The starting design is a 91-residue minibinder with three helices, set against the largely helical surface of an ESAT-6-like protein from Streptosporangiaceae.

Target sequence: MTDFFGANPTQIKAASGHVVDTAQYVEGLREAVESTANGLLHTGWLGPAASKFQRAMTVWDQSMRSVRQDLEGIAERMGINAITYSAADQDVQDAVGRVESLINVDIR

Starting binder: QEASEVEKLLRFFEKNDDDDDDPDRPKVKAEFREFAIERVTRATSSFIKFLREVAKDSPDEQRDKIREVIRKALDLRRQFARRLLKAFSSQ

The two are predicted to dock like this:
């Protein structure tokens, strides 16, 4: 059954997983940037330049967390859509009535 | 207005899950990918630009460490674009 994204449920679930992986990968890079920045601040660096650096880190960190949350939200909705069009139980009585409560079909 | 654009895209994904014949479905998916890449690129580029300004006024030791943060941010910008493009194009 072709779904609303022009792809079958398995392809949507795979894409959802890749978006989640991307969000987690970006979070790892964000943590690496933060760790490096904290190492710098722990050298006893003080004054206006250090304050500006810390503020820039805070703004960027908040932006990256916002993007990660958006990616995770979209991946979750993609996963819900894949479940919605799941073929895990394809008999007529179950196709529509089970969309909300059943596991999607993995058709890799 | 970026928050508004992201919200519109999220709502569009939710809206279009009902429609098999929606001619805009592939377009929205491509637009989301490009929008997400642009958002990360813009935020990270602004961060890098600000860090370079701070580095100009910093002692050599701090400047070198700020450059290390910049290098990691540049890598993030490149790798995010690559991975997101792969995630949607592997279909």
């Amino acid at each position: 059954m072709t779904d609303f994204f022009g792809a079958n449920p398995t392809q949507i679930k795979a894409a959802s997983g890749h978006v989640v992986d991307t969000a987690q990968y970006v979070e790892g890079l964000r943590e690496a940037v933060e760790s490096t920045a904290n190492g710098l601040l722990h050298t006893g660096w003080l004054g206006p330049a250090a304050s500006k650096f810390q503020r820039a880190m805070t703004v960027w960190d908040q932006s990256m967390r916002s993007v990660r949350q958006d990616l995770e939200g979209i991946a979750e909705r993609m996963g819900i859509n894949a479940i919605t069009y799941s073929a895990a139980d394809q008999d007529v009585q179950d196709a529509v009535g089970r969309v909300e409560s059943l596991i999607n079909v993995d058709i890799r | 207005q970026e928050a508004s654009e992201v919200e519109k895209l999220l709502r569009f994904f939710e809206k279009n899950d009902d429609d098999d014949d929606d001619p805009d479905r592939p377009k929205v998916k491509a637009e989301f990918r490009e929008f997400a890449i642009e958002r990360v690129t813009r935020a990270t580029s602004s961060f890098i630009k600000f860090l370079r300004e701070v580095a100009k006024d910093s002692p050599d030791e701090q400047r070198d460490k700020i450059r290390e943060v910049i290098r990691k941010a540049l890598d993030l910008r490149r790798q995010f674009a690559r991975r997101l493009l792969k995630a949607f194009s592997s279909q």

The binder's second helix lays F32, V40, F47 and L51 along a hydrophobic stripe running from target I74 to F53. Its third helix follows the target from W45 back to H18, while its first reaches target F5, D70, I74 and R77. All structures and binding changes here come from a model's predictions, not from measurement. Each round mutates the current lead, the best binder so far.

## Round 1: P23R + K72L

Binder P23 sits in a loop without lasting target contact, while K72, on helix 3, rests against target T36. With both mutations, predicted binding rises sharply, and the variant becomes the current lead.

The pose shifts, and L72 meets target L29, A32 and V33, while R23 stays unengaged. Leucine plausibly suits this nonpolar patch better than a charged lysine, though the two mutations are not tested separately.

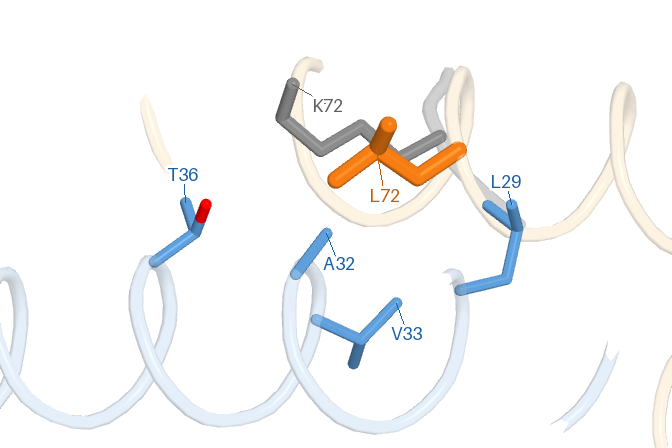
K72L near target L29, A32, V33 and T36, with the old side chain gray, the new one orange and target residues blue. In every panel, a dashed line is a polar contact in that particular model; some don't hold up in repeat predictions, and the text doesn't count them.

## Round 2: V69I

Binder V69, on helix 3, touches target T36. Computationally, the binder carrying V69I binds better than the current lead, so the mutation stays.

In an adjusted pose, I69 keeps T36 and adds target V33, A37 and F53. Isoleucine's extra carbon probably fills space between the target's helices that valine leaves open.

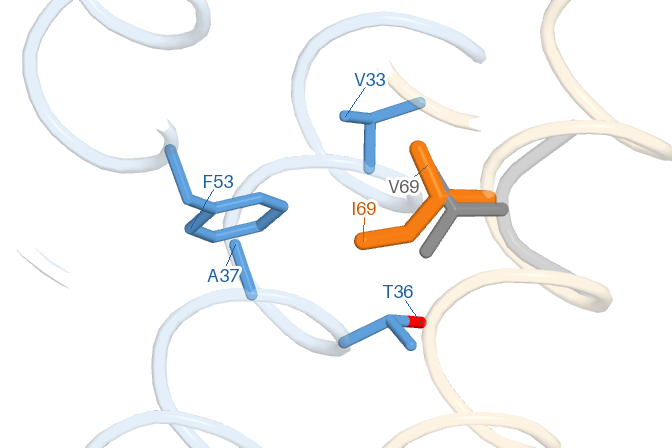
V69I with target V33, T36, A37 and F53, the old binder overlaid on the new pose.

## Round 3: R11Y + E61Q

Binder R11, on helix 1, has no regular partner on the target, and E61, on helix 3, grazes target T43. The predicted verdict on this pair is neutral, and neither is kept.

Although the pose moves, Y11 remains unengaged and Q61 still only grazes T43, which may explain the indifference.

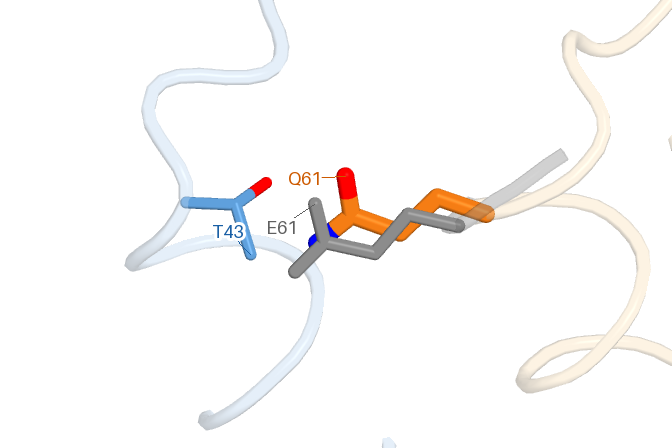
E61Q beside target T43.

## Round 4: R39M + L51F

Both positions lie on helix 2. Binder R39, salt-bridged to target D70 at the start, now touches target I107, and L51 meets target F53. With these mutations, modelled binding drops steeply, and the lead stands.

The model cannot place this variant reliably, so there are no new contacts to interpret. Losing arginine's charge or crowding F53 with a larger ring could each be responsible.

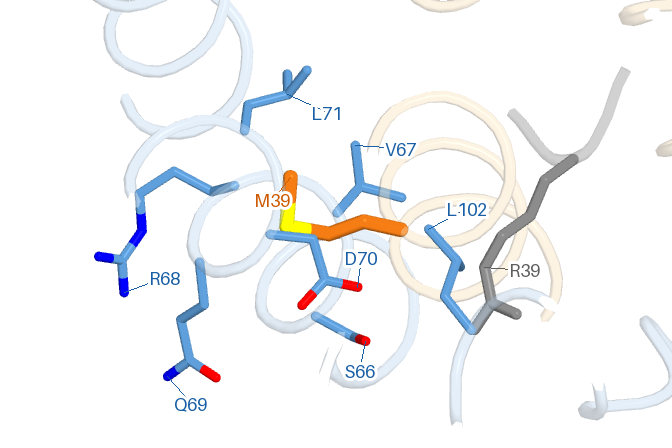
R39M overlaid on the earlier design's pose, with target residues including S66, V67, D70 and L71.

## Round 5: K65Y

Binder K65, on helix 3, leans on target L40. In the computation, K65Y compares favorably with the current lead and is carried forward.

Y65 spreads across target T36, G39, L40 and T43, and binder E61 settles against T43. Since glycine has no side chain, G39 likely leaves a shallow hollow that a flat aromatic ring covers well.

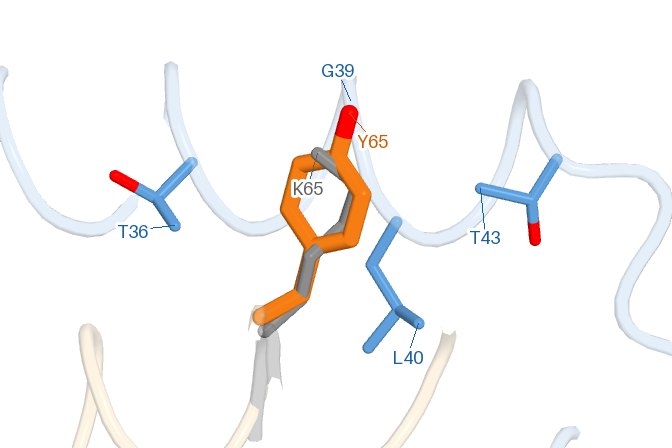
K65Y with target T36, G39, L40 and T43.

## Round 6: A3R + Q62E

Binder A3, on helix 1, makes no stable contact. Q62, on helix 3, lies against target L40 and W45 and hydrogen-bonds to T43. Looking at this pair, the computed verdict is neutral, and the lead is unchanged.

Despite a shifted pose, E62 preserves those interactions, probably because glutamate shares glutamine's shape and also accepts hydrogen bonds. R3 merely brushes target D70.

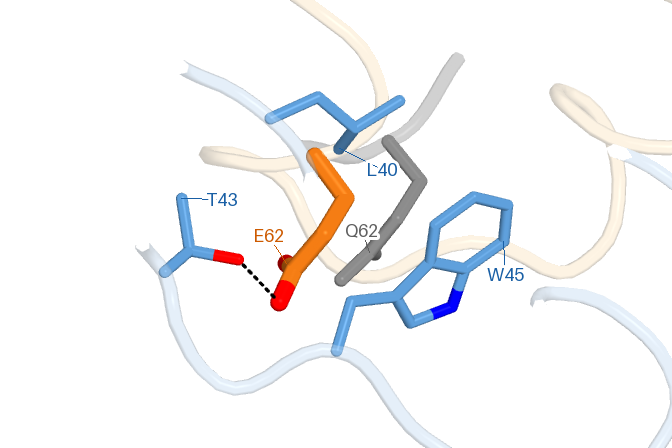
Q62E with target L40, T43 and W45.

## Round 7: Y65L + D75E

On helix 3, binder Y65 covers the target patch around G39, and D75 hydrogen-bonds to target Y25, partly through backbone atoms. Binding falls heavily with these mutations, per the model, and both are discarded.

The pose changes, L65 retains only target L40, and E75 scarcely reaches Y25. Losing the ring's broad coverage fits the lesson of round 5, but D75E may contribute too.

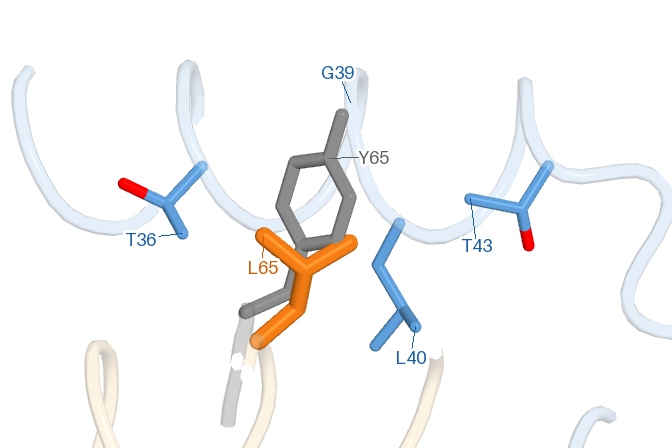
Y65L with target T36, G39, L40 and T43.

## Round 8: I66L

Binder I66, on helix 3, sits against target W45. The I66L variant is computed to bind comparably to the current lead, so isoleucine remains.

L66 contacts target L40 and F53 instead. Moving the side chain's branch point appears to trade one hydrophobic fit for another of similar worth.

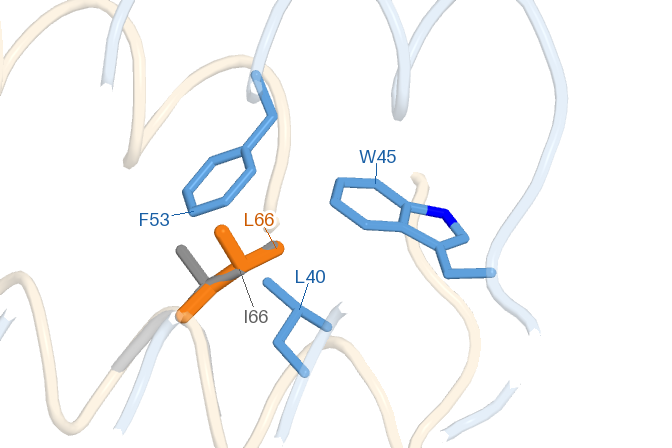
I66L among target L40, W45 and F53.

## Round 9: D20M + A36L

Binder D20 is a loop residue with no settled target contact, and A36, on helix 2, just reaches target L71. The modelled binding verdict is neutral, and the pair is set aside.

M20 finds no partner. L36 rests more fully on L71, but binder F50 loses target F53, so a gain and a loss may cancel.

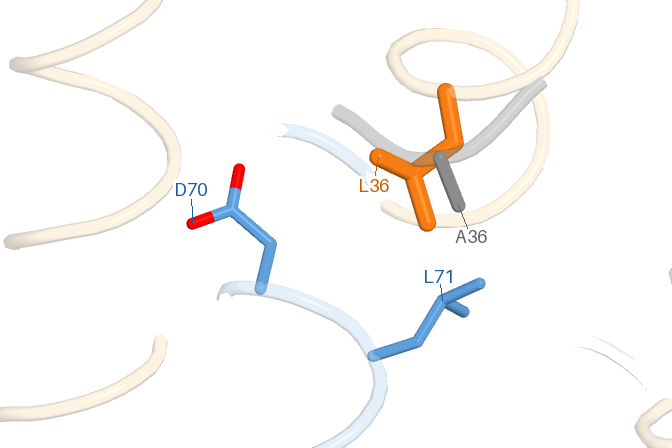
A36L near target D70 and L71.

## Round 10: R25K + V54L

Toward opposite ends of helix 2, binder R25 skims target G6 and V54 touches target W45. With both mutated, predicted binding holds steady, and the lead stays.

K25 has no lasting contact. L54 keeps W45 and adds target F53, while binder I66 loses W45. The larger side chain seems to redistribute packing in this corner without improving it.

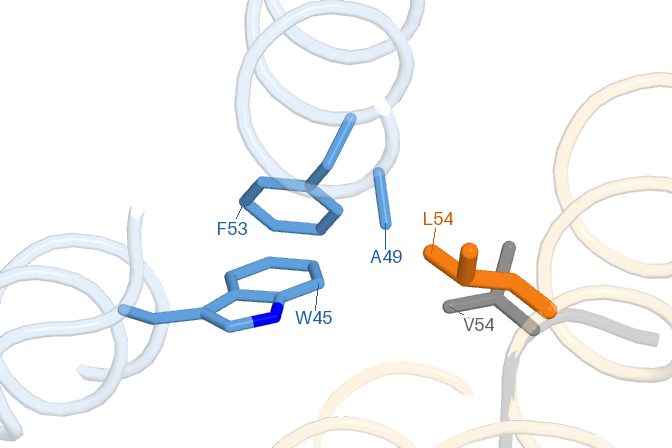
V54L with target W45, A49 and F53.

## Round 11: L10F

Binder L10, on helix 1, touches target I74 and R77 in the starting design but has no consistent contact in the current lead. Computationally, L10F binds about as well as the lead and is not adopted.

The pose shifts, yet F10 also lacks a steady partner, so its added surface apparently goes unused.

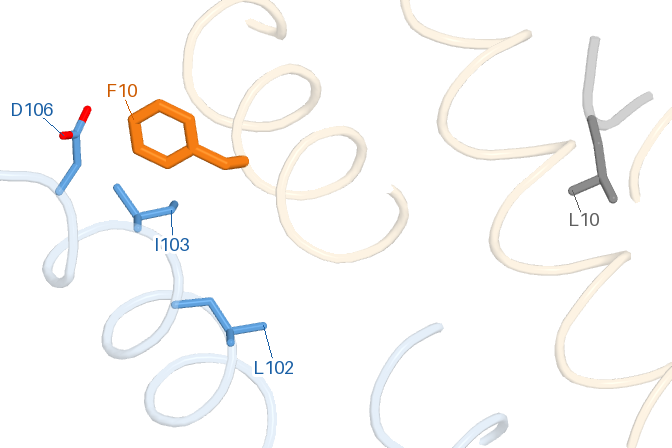
L10F with target L102, I103 and D106, the old binder overlaid on the new pose.

## Round 12: E61R

Binder E61, on helix 3, rests on target T43. For this charge reversal, the predicted verdict is neutral, and glutamate stays.

R61 touches the same threonine, and binder F13 picks up target I74. Together with the glutamine in round 3, this suggests that charge matters little at position 61.

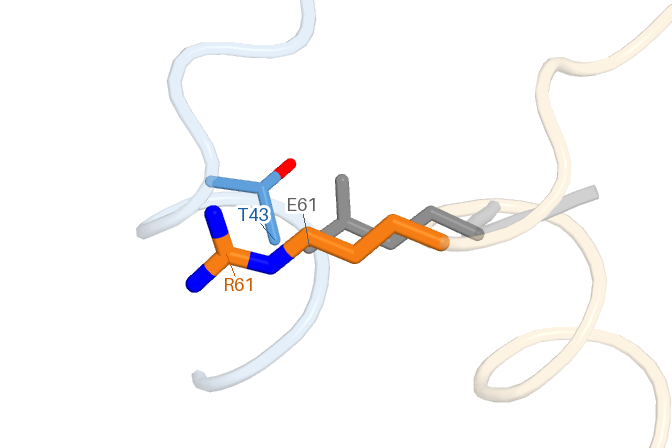
E61R beside target T43.

## Round 13: E68Q + D75W

On helix 3, binder E68 contacts target T36, and D75 hydrogen-bonds to target Y25. With this pair, binding drops in the model, and the lead is retained.

In an altered pose, Q68 meets target I103 and binder Y65 loses T36. W75 still hydrogen-bonds to Y25, but the backbone bond is gone. Disturbed packing around T36 may be the cost, and either mutation could cause it.

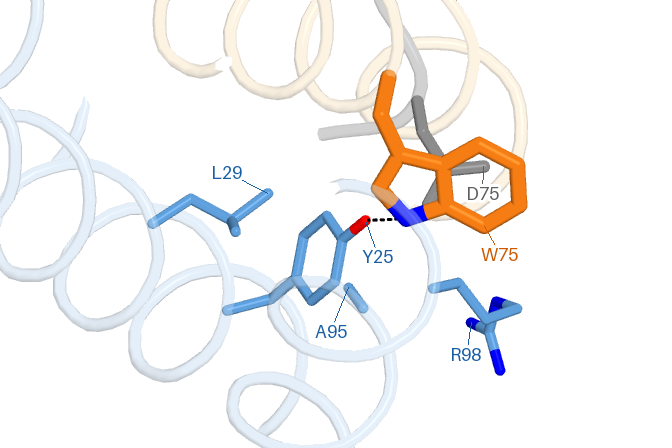
D75W with target Y25, L29, A95 and R98, the old binder overlaid on the new pose.

## Round 14: K29Y + D75I

Binder K29, on helix 2, touches F4 in a target loop, while D75 has its hydrogen bonds to target Y25. The variant's computed binding compares favorably with the current lead's, and both mutations are carried forward.

Y29 lies against target F5 and M78, while binder P26 gains F5 and F13 gains target I74. I75 only brushes target Y25 and L29, and binder L72 and L76 lose L29 and Y25 respectively. Aromatic packing at position 29 is a plausible source of the gain, but it is not isolated. The aspartate's hydrogen bonds appear dispensable, at least alongside Y29.

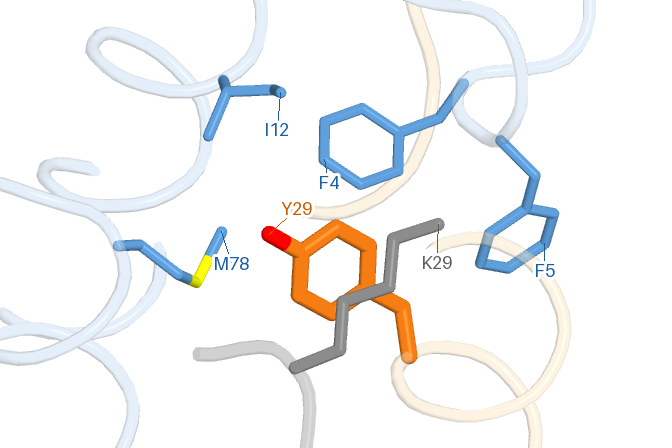
K29Y with target F4, F5, I12 and M78, the old binder overlaid on the new pose.

## Round 15: E68N + I75W

Binder E68 rests on target T36, and I75 lightly touches target Y25 and L29. Here the predicted verdict is strongly unfavorable, and neither mutation is kept.

The pose changes, with W75 against target D91, V92 and A95 and N68 grazing V99 and L102. Along helix 2, Y29 trades target F5 for A15, V40 trades V67 for M64, F32 gains V19 and F50 loses F53. Bulky tryptophan may encourage a poorer arrangement, but as in round 13, E68 changes too.

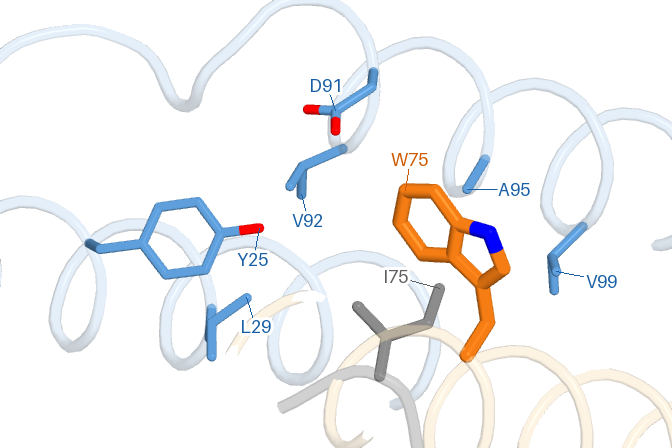
I75W with target Y25, L29, D91, V92, A95 and V99.

## Round 16: P26G

Binder P26, early in helix 2, sits on target F5. With glycine there, modelled binding is essentially unchanged, and proline remains.

G26 only skims target F4 and F5, and binder Y29 loses F5. The contacts do not explain why this costs so little.

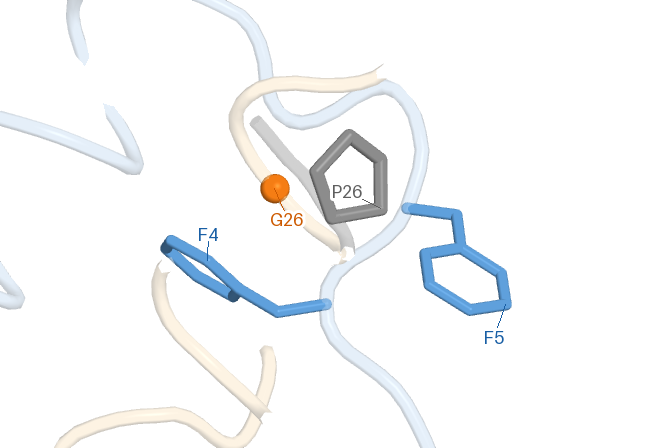
P26G with target F4 and F5, the old binder overlaid on the new pose.

## The resulting design

The best design is the lead from round 14, carrying P23R + K29Y + K65Y + V69I + K72L + D75I. It is predicted to bind far better than the starting design, with a confidently modelled interface.

Final binder: QEASEVEKLLRFFEKNDDDDDDRDRPKVYAEFREFAIERVTRATSSFIKFLREVAKDSPDEQRDYIREIIRLALILRRQFARRLLKAFSSQ

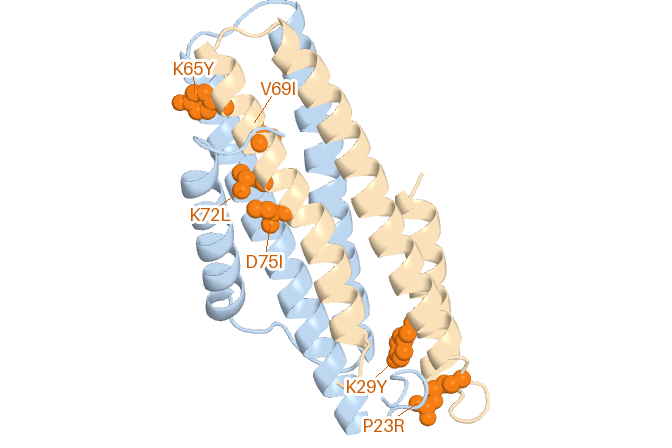
The whole final complex, with the target pale blue, the binder pale orange and side chains that differ from the start as orange spheres.

## What this target wants

The predictions favor broad hydrophobic coverage by binder helices 2 and 3. The clearest evidence, from single mutations, supports tyrosine at 65 over target G39 and L40, and isoleucine at 69 reaching target A37 and F53. Paired mutations lend less direct support to leucine at 72, against target A32 and V33, and tyrosine at 29, against F5 and M78.

Binder F32, F47, F50, L76, F80 and F88 supply much of the remaining nonpolar surface, though none is tested by mutation. Polar links accompany them in the model: binder R39 and E14 form salt bridges with target D70 and R77, and binder T44 and Q62 hydrogen-bond to target W60 and T43.

The predictions tolerate charge changes at binder 61 and 62 and leucine at 36, 54 or 66, without rewarding them. They disfavor R39M + L51F, Y65L + D75E, and tryptophan at 75 combined with replacing E68. Since these losses all come from pairs, the cautious course is to keep R39, L51, Y65 and E68 and to avoid a bulky ring at 75.